Changes to a minibinder against bacterial ribose 1,5-bisphosphate phosphokinase

Target sequence: MSAPGTLDQANGVASAPAEPIGPGRLVLVVGPSGAGKDTLIEAARQRLAGDERVLFPSRVVTRPPSAAEANAEVDVATFATLARIGGFALSWSAHGHDYGIPVAIDHLLREGRTVVCNVSRSILDAARRRYQSVIVVEITAPPAVLAARVAAR

Starting binder: MKEIKPSEFDNRPPDSDLDYTPLNIPLGPDGSEHILIEIYKNEKELWVRETLVTKDGDRKSLLFHAELKR

Backbone model:
């Protein structure tokens, strides 16, 4: 077995990983604005409280946090620099704001953990190129119905 | 991407100051496991440390450097 790029795997200097990152699972929750993605994720977080195998990182954003979202806010210039230098595993723009998932989640996925994130469907192809196991949860039902279904599991 | 080694980060210029309160991104309900993002800069350059802090207090960091465009 030969892995010429492994010397920089955690640091990613100058080259992309030879293989997609795993064996952990990245669960990406997608759906229309207002469909209840954050409600679903919060319900899952409550149900899985204490299960160390599943983690729910907040996003880095260029807008103020809200009570329903525990996002980390940065200004636009800082966000752009972080994106340029590879500080985000995934990043996108929506509704005049920028969103990013910290690249440090790669450590969790290499350890075999499961990471659950609310994201735009625009980055699904990029996620599938970066990670071995990407599970997409698309929300297409009213938020109350979907939240009840998730809670019943 | 300009990912750097710890020695390069530790040798950053003395005028590079922490630009934000470190961004804390909890990973679980009690926040003991989290990601920290620390941003240091001066007029010319920026350094970033992204650290996964595990529940036992172990740390795994990614370190970055960039020149600021003016």
């Amino acid at each position: 077995m030969s892995a010429p790029g492994t010397l920089d795997q955690a640091n990613g200097v100058a080259s992309a990983p030879a293989e997609p990152i795993g064996p952990g699972r990245l669960v990406l929750v997608v759906g229309p604005s207002g469909a209840g993605k954050d409600t679903l994720i919060e319900a899952a977080r409550q149900r899985l409280a204490g299960d160390e195998r599943v983690l729910f990182p907040s996003r880095v954003v260029t807008r103020p946090p809200s009570a329903a979202e525990a996002n980390a806010e940065v200004d636009v210039a800082t966000f752009a620099t972080l994106a340029r230098i590879g500080g985000f595993a995934l990043s996108w723009s929506a509704h005049g704001h920028d969103y990013g998932i910290p690249v440090a989640i790669d450590h969790l996925l290499r350890e075999g953990r499961t990471v659950v994130c609310n994201v735009s469907r625009s980055i699904l192809d990029a996620a599938r190129r970066r990670y071995q196991s990407v599970i997409v949860v698309e929300i297409t039902a009213p938020p109350a119905v979907l939240a009840a279904r998730v809670a019943a599991r | 991407m300009k990912e750097i080694k710890p020695s390069e980060f530790d040798n950053r210029p003395p005028d590079s100051d922490l630009d934000y309160t470190p961004l804390n991104i909890p990973l679980g309900p009690d926040g003991s496991e989290h990601i920290l993002i620390e941003i240091y800069k001066n007029e010319k350059e920026l350094w970033v440390r992204e650290t996964l802090v595990t529940k036992d207090g172990d740390r795994k960091s990614l370190l970055f450097h960039a020149e600021l465009k003016r």

All structures and outcomes here were computed, and no affinity was measured.

1. The first variant was I37V, at a residue in the binder's second strand that lay against target P102. With I37V applied, predicted binding was reduced. V37 only grazed target L82, and binder Y20 lost its hydrogen bond to the backbone of target D75. Valine is one carbon shorter and probably could not reach the proline ring. As with every variant not predicted to bind better, it was set aside.

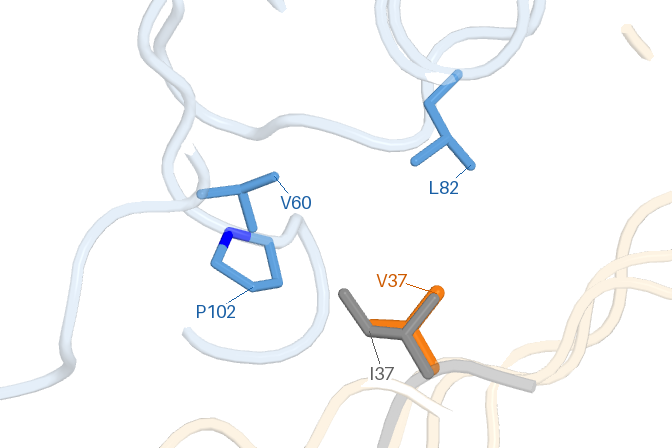
I37V is shown with target V60, L82 and P102, with the old side chain gray, the new one orange and target residues blue. The close-ups each come from a single predicted structure, whose polar contacts are dashed; the text counts only contacts that most of the models share.

2. Next came M1I+L27W+I37V. Binder M1 had touched target I85, and I37 target P102, while loop residue L27 sat against target L55, P57 and L108 and made a backbone hydrogen bond with F56. With these changes included, the binder was expected to fall far short of the starting design. No reliable bound arrangement emerged. Tryptophan may have been too bulky for the leucine's site, but I37V was already unfavorable alone, and the blame could not be divided.

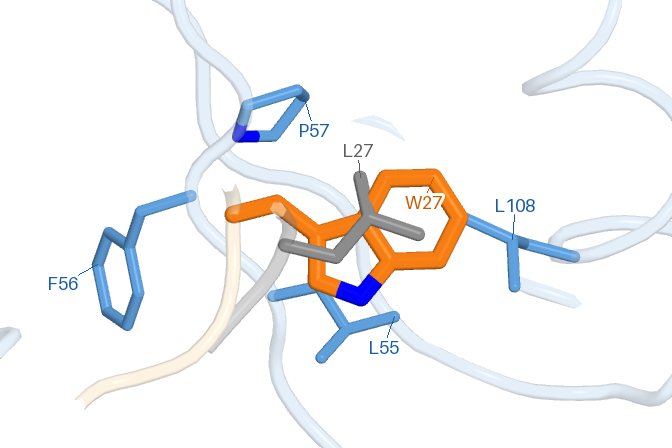
L27W is shown with target L55, F56, P57 and L108.

3. K2A+N24K+V53I changed residues with little part in the interface: binder K2 brushed target I85, and N24 and V53 had no lasting target contact. This variant was predicted to bind more strongly than the starting design. None of the new side chains held a consistent contact, so the contacts did not explain the gain, and no single change could be credited. All three were carried forward in the best design so far.

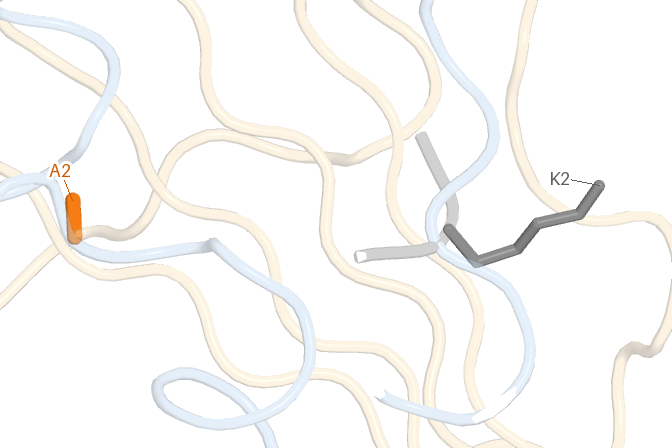
K2A is shown with the old binder laid onto the new pose and no target residue close enough to draw.

4. E50K reversed a charge in the binder's third strand, where E50 had rested on target P102 and hydrogen-bonded to the backbone of V103 and A104. Against the best design so far, E50K was at a large disadvantage in predicted binding. The complex could not be modelled with confidence. A carboxylate can accept hydrogen bonds from backbone NH groups and lysine's ammonium group cannot, so the change probably removed an anchor.

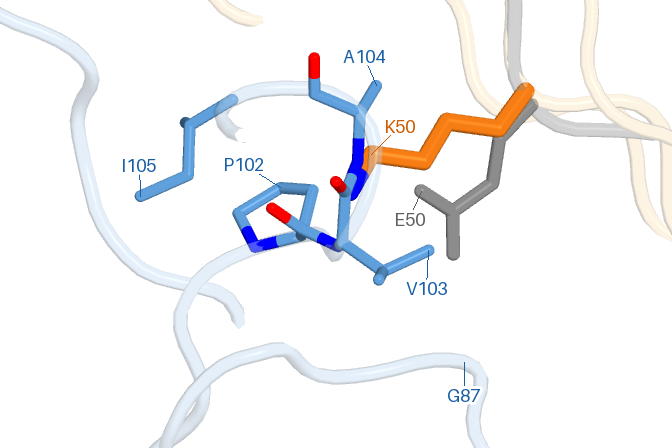
E50K is shown laid onto the earlier design's pose, with target G87, P102, V103, A104 and I105.

5. L27V+E50D+L68F shortened binder L27, by target L55, P57 and L108, and E50, bonded to the target's V103 and A104 backbone. It also enlarged L68, which touched target T81. For this binder, the computed association was heavily disfavored relative to the best design so far. There was no trustworthy pose to inspect. Aspartate keeps the charge but may not reach the backbone, although either of the other changes could also have been responsible.

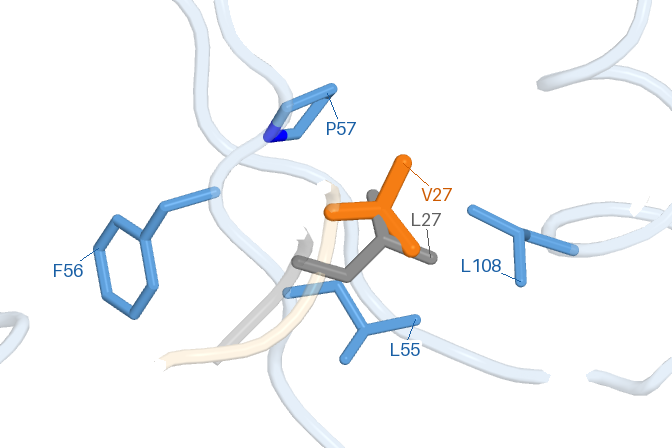
L27V is shown with target L55, F56, P57 and L108.

6. S61A+L63M+A66Y fell in the binder's fourth strand, where A66 touched target I85 and the other two made no regular target contact. Predicted affinity declined sharply from the best design so far. Y66 still met I85, A61 skimmed target H107, and M63 stayed clear. Binder V48 gained target I85, while binder I39 lost target T78. The tyrosine may have crowded the target helix, but these small differences did not clearly account for the drop.

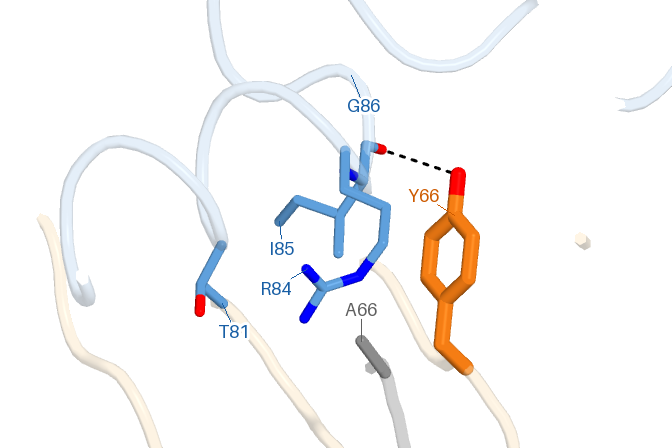
A66Y is shown with target T81, R84, I85 and G86.

7. L62A trimmed a fourth-strand leucine that lay against target H107. With L62A applied, modelled binding was greatly reduced. A62 no longer reached the target, the binder shifted, and binder F64 lost target G86 and G87. The leucine's bulk probably helped seat this strand and keep the neighboring phenylalanine in place.

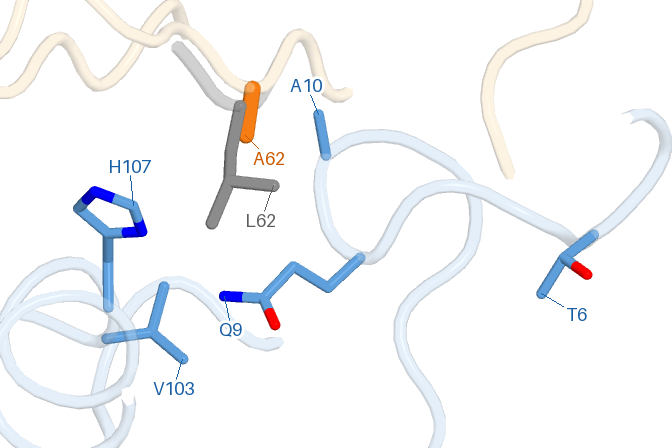
L62A is shown with target T6, Q9, A10, V103 and H107.

8. L63A made the same substitution one position along, at a binder residue with no persistent target contact. This binder was expected to underperform the best design so far. A63 also stayed off the target, yet the pose moved: binder L23 gained target V60, V48 gained target I85, and I39 lost target T78. Adjacent strand residues point in opposite directions, so L63 may have supported the binder's own fold from the far face.

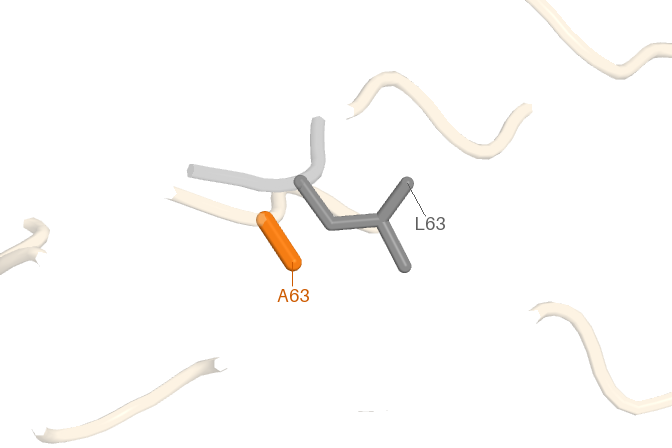
L63A is shown with no target residue close enough to draw.

9. In I35D+E67I+L68F, binder I35 had covered target P102 and A104, E67 had brushed target R84, and L68 had touched target T81. The variant was predicted to bind much more weakly than the best design so far. D35 kept only A104, I67 grazed R84 and I85, and F68 left the target. The binder shifted, its L23, I25 and I37 losing target A72, P57 and P102, respectively. A charge on this nonpolar patch was a plausible cause, though it was not tested alone.

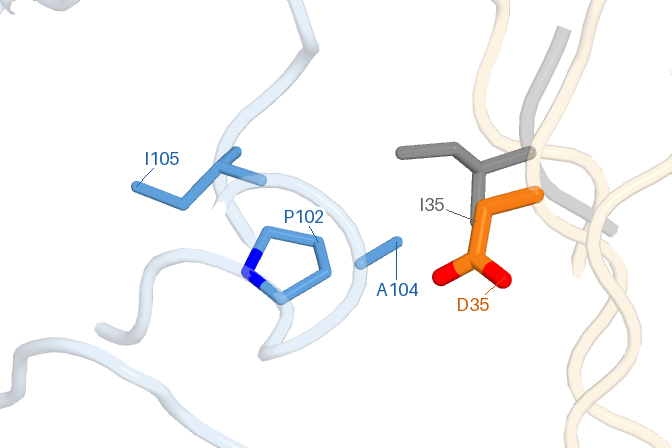
I35D is shown with target P102, A104 and I105.

10. L46M changed a third-strand binder residue that rested on T81 in a target helix. In predicted binding, the advantage went to L46M over the best design so far. M46 kept T81 and added target L82, although binder F64 lost target G87 and V103. Methionine's longer, flexible side chain probably reached farther along the helix's nonpolar face. The change was carried forward in the new best design so far.

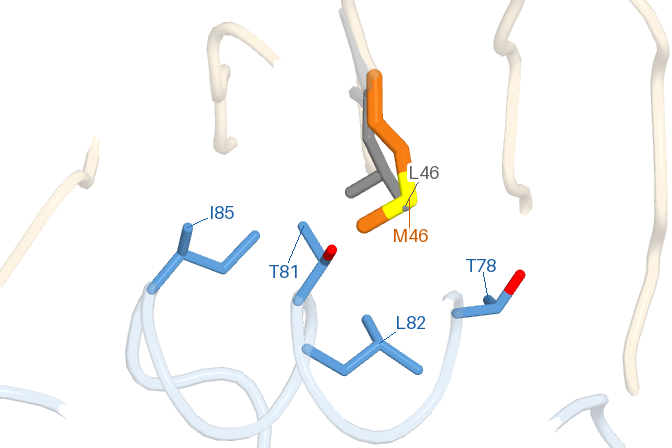
L46M is shown with target T78, T81, L82 and I85.

11. E50H+E67I+L68H replaced binder E50, with its bonds to the target's V103 and A104 backbone, along with E67 near target R84 and L68 on target T81. The modelled association was strongly disfavored relative to the best design so far. H50 touched V103 but made neither hydrogen bond, I67 met target I85, and H68 lost contact. The pose shifted, separating binder I37 from target P102 and M46 from target L82. Loss of the glutamate anchor was the likeliest reason, though three changes shared the result.

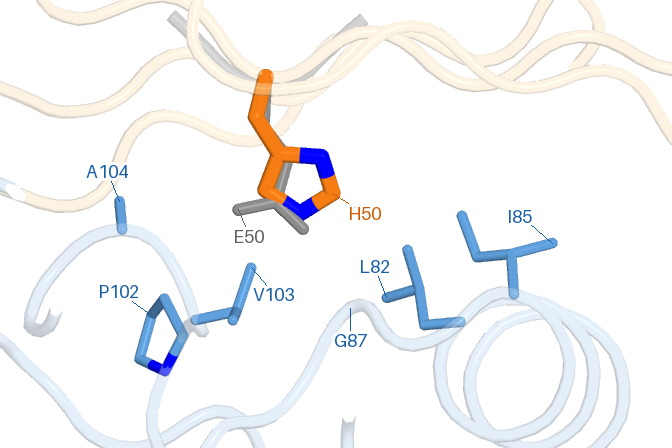
E50H is shown with target L82, I85, G87, P102, V103 and A104.

12. L23F+K60G+A66Q altered binder L23, against target V74; K60, which lay on target H107 and formed a salt bridge with E111; and A66, loosely near target T81, R84 and I85. Computed affinity fell well below that of the best design so far. F23 kept V74, Q66 only brushed R84, and G60 touched nothing. The binder moved, and its R59 took over the bridge to E111. Glycine may have cost both the H107 contact and strand rigidity, but its effect was not isolated.

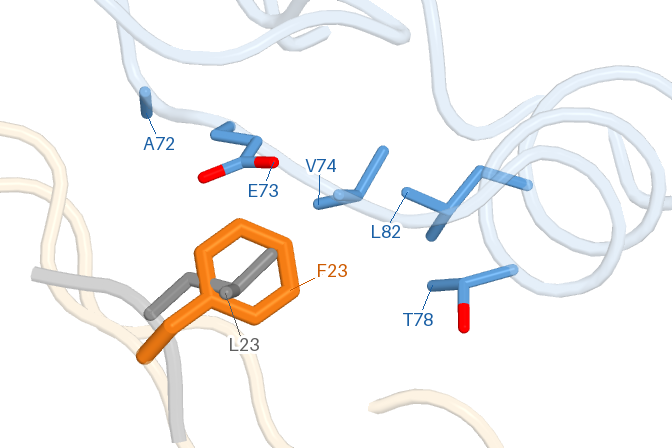
L23F is shown with target A72, E73, V74, T78 and L82.

13. E33I+L52Q+L62I involved binder E33, salt-bridged to target R113; L52, against target H107 and L108; and L62, by then only lightly touching target V103 and H107. With these applied, predicted binding was much reduced. I33 lost the bridge and met target E52. Q52 kept L108 and traded H107 for a hydrogen bond to target E111, while I62 made the same light contacts. The new bond apparently did not offset the lost charge pair and nonpolar contact.

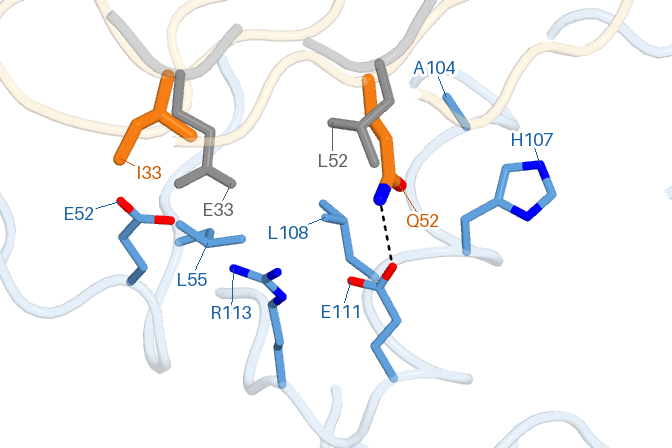
L52Q and E33I are shown with target E52, L55, A104, H107, L108, E111 and R113.

14. E50A cut back to a methyl group the binder glutamate that touched target P102 and bonded to the V103 and A104 backbone. With it included, the binder was expected to trail the best design so far by a wide margin. No dependable bound pose was found. Alanine adds neither bulk nor positive charge, so this suggested that losing the glutamate was itself enough to explain the E50K result.

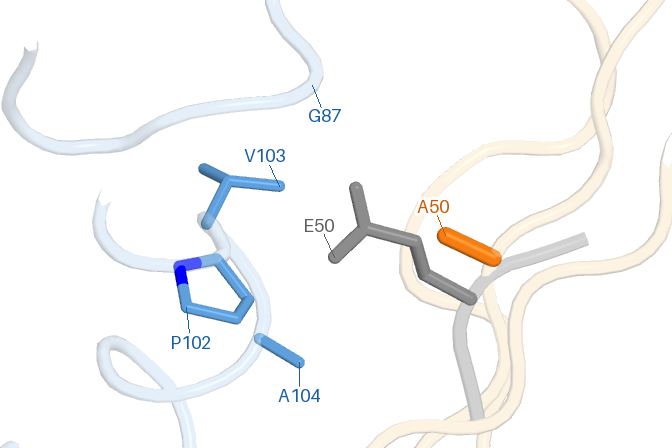
E50A is shown laid onto the earlier design's pose, with target G87, P102, V103 and A104.

15. I53T put a polar group at a third-strand binder position that had no regular target contact. The variant was predicted to bind on par with the best design so far. T53 stayed off the target too. Valine, isoleucine and threonine are all beta-branched and suit strands, which may explain the tolerance. The design kept I53.

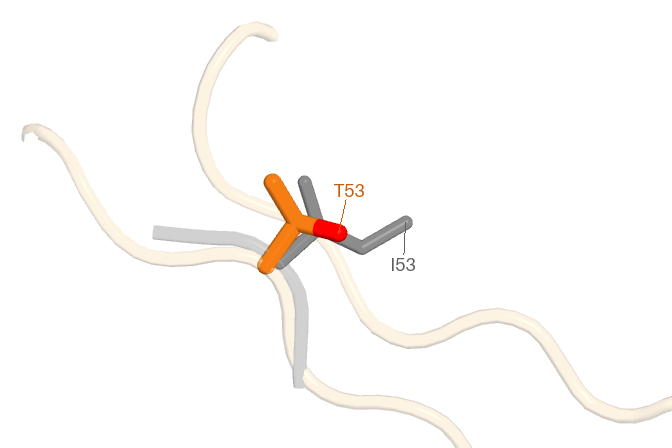
I53T is shown with no target residue close enough to draw.

16. I25A+I35M+E67I changed binder I25, which spanned target P57, S58 and P102; I35, on target P102 and A104; and E67, near target R84. In modelled binding, the best design so far held a large advantage. A25 only skimmed S58, whereas M35 kept both partners and I67 made a backbone hydrogen bond to R84. Binder I37 lost P102, among other rearrangements. The gap left between the target prolines was the most plausible cause, though no variant tested I25A alone.

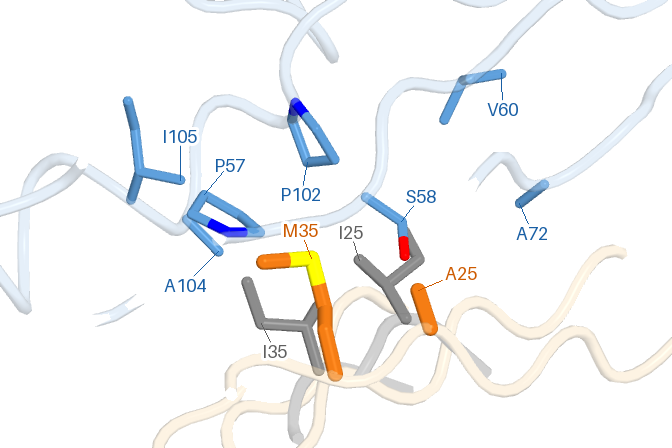
I35M and I25A are shown with target P57, S58, V60, A72, P102, A104 and I105.

17. I37E+K60F+L68M replaced binder I37 on target P102, K60 at target H107 and E111, and L68 on target T81. The predicted association was far less favorable than for the best design so far. The binder could not be placed reliably. Putting a charge against the proline and removing the lysine's salt bridge could each have hurt, and their effects could not be separated.

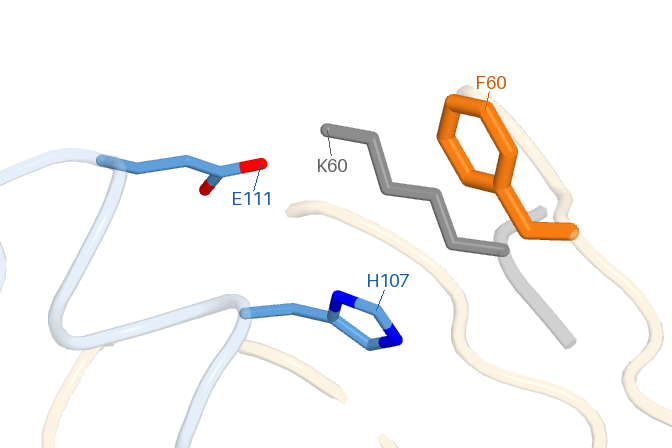
K60F is shown laid onto the earlier design's pose, with target H107 and E111.

18. M46N swapped the binder methionine lying on target T81 and L82 for a shorter, polar residue. Predicted affinity dropped steeply from the best design so far. N46 hydrogen-bonded to T81 but lost L82, and binder F64 came away from target I85 and G86. Binder E67 gained a salt bridge to target R84. Together with L46M, this suggested that nonpolar reach here was worth more than added polar bonds.

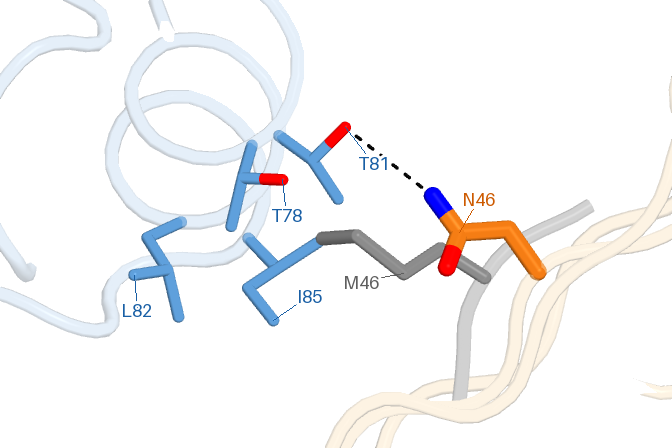
M46N is shown with target T78, T81, L82 and I85.

19. L27F+E33R+E67K enlarged binder L27, at target L55, F56, P57 and L108, and reversed the charges of E33, paired with target R113, and E67, near target R84. With these applied, computed binding was greatly weakened. F27 kept L55, P57 and the backbone bond to F56 but lost L108. R33 lost the salt bridge and only grazed target G50, D51, E52 and L55, while K67 still brushed R84. Positive charges near target arginines and a poorer fit at position 27 may both have contributed.

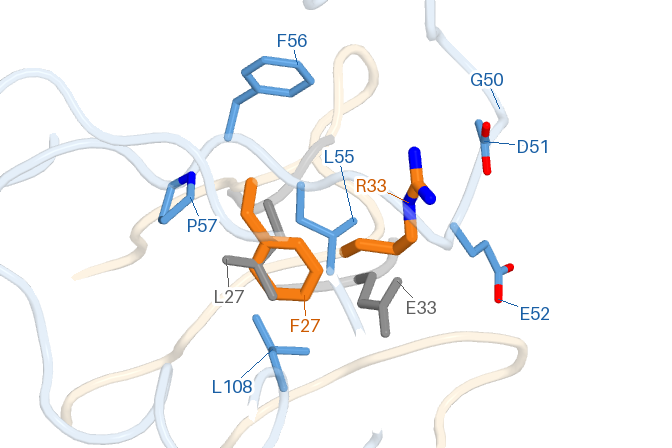
L27F and E33R are shown with target G50, D51, E52, L55, F56, P57 and L108.

The best design overall carried K2A+N24K+L46M+V53I. It was predicted to bind far better than the starting design, with a confidently modelled interface.

Final binder: MAEIKPSEFDNRPPDSDLDYTPLKIPLGPDGSEHILIEIYKNEKEMWVRETLITKDGDRKSLLFHAELKR

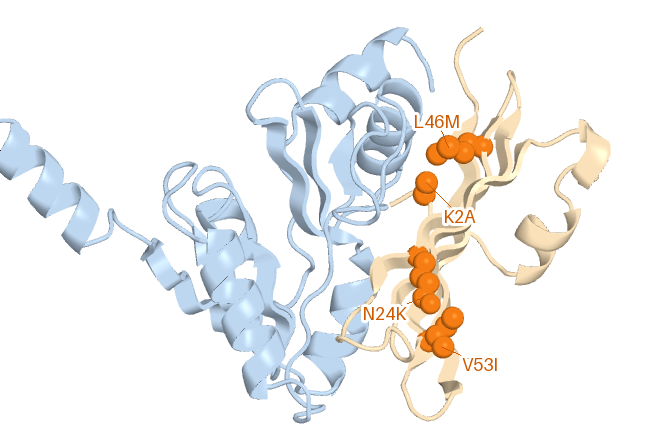
The final complex is shown with the target pale blue, the binder pale orange and side chains that differ from the start as orange spheres.

For this target, the predictions favor a largely nonpolar strand surface held by a few well-placed polar groups. The clearest requirement is glutamate at binder position 50, bonded to the backbone of target V103 and A104; every variant that replaced it fared far worse. Single changes also favor isoleucine over valine at 37, against target P102, and methionine at 46, reaching target T81 and L82. They favor leucine over alanine at 62, near target H107, and at 63, which may support the fold. Position 53 tolerates threonine.

With less certainty, because these were changed only in combination, the predictions favor keeping binder I25 and I35 around target P102, L27 against target L55, P57 and L108, and L52 against target H107 and L108. The same applies to the salt bridges from binder E33 to target R113 and from binder K60 to target E111. They argue against shortening the nonpolar side chains, putting polar or charged groups on the nonpolar patches, and giving up those salt bridges.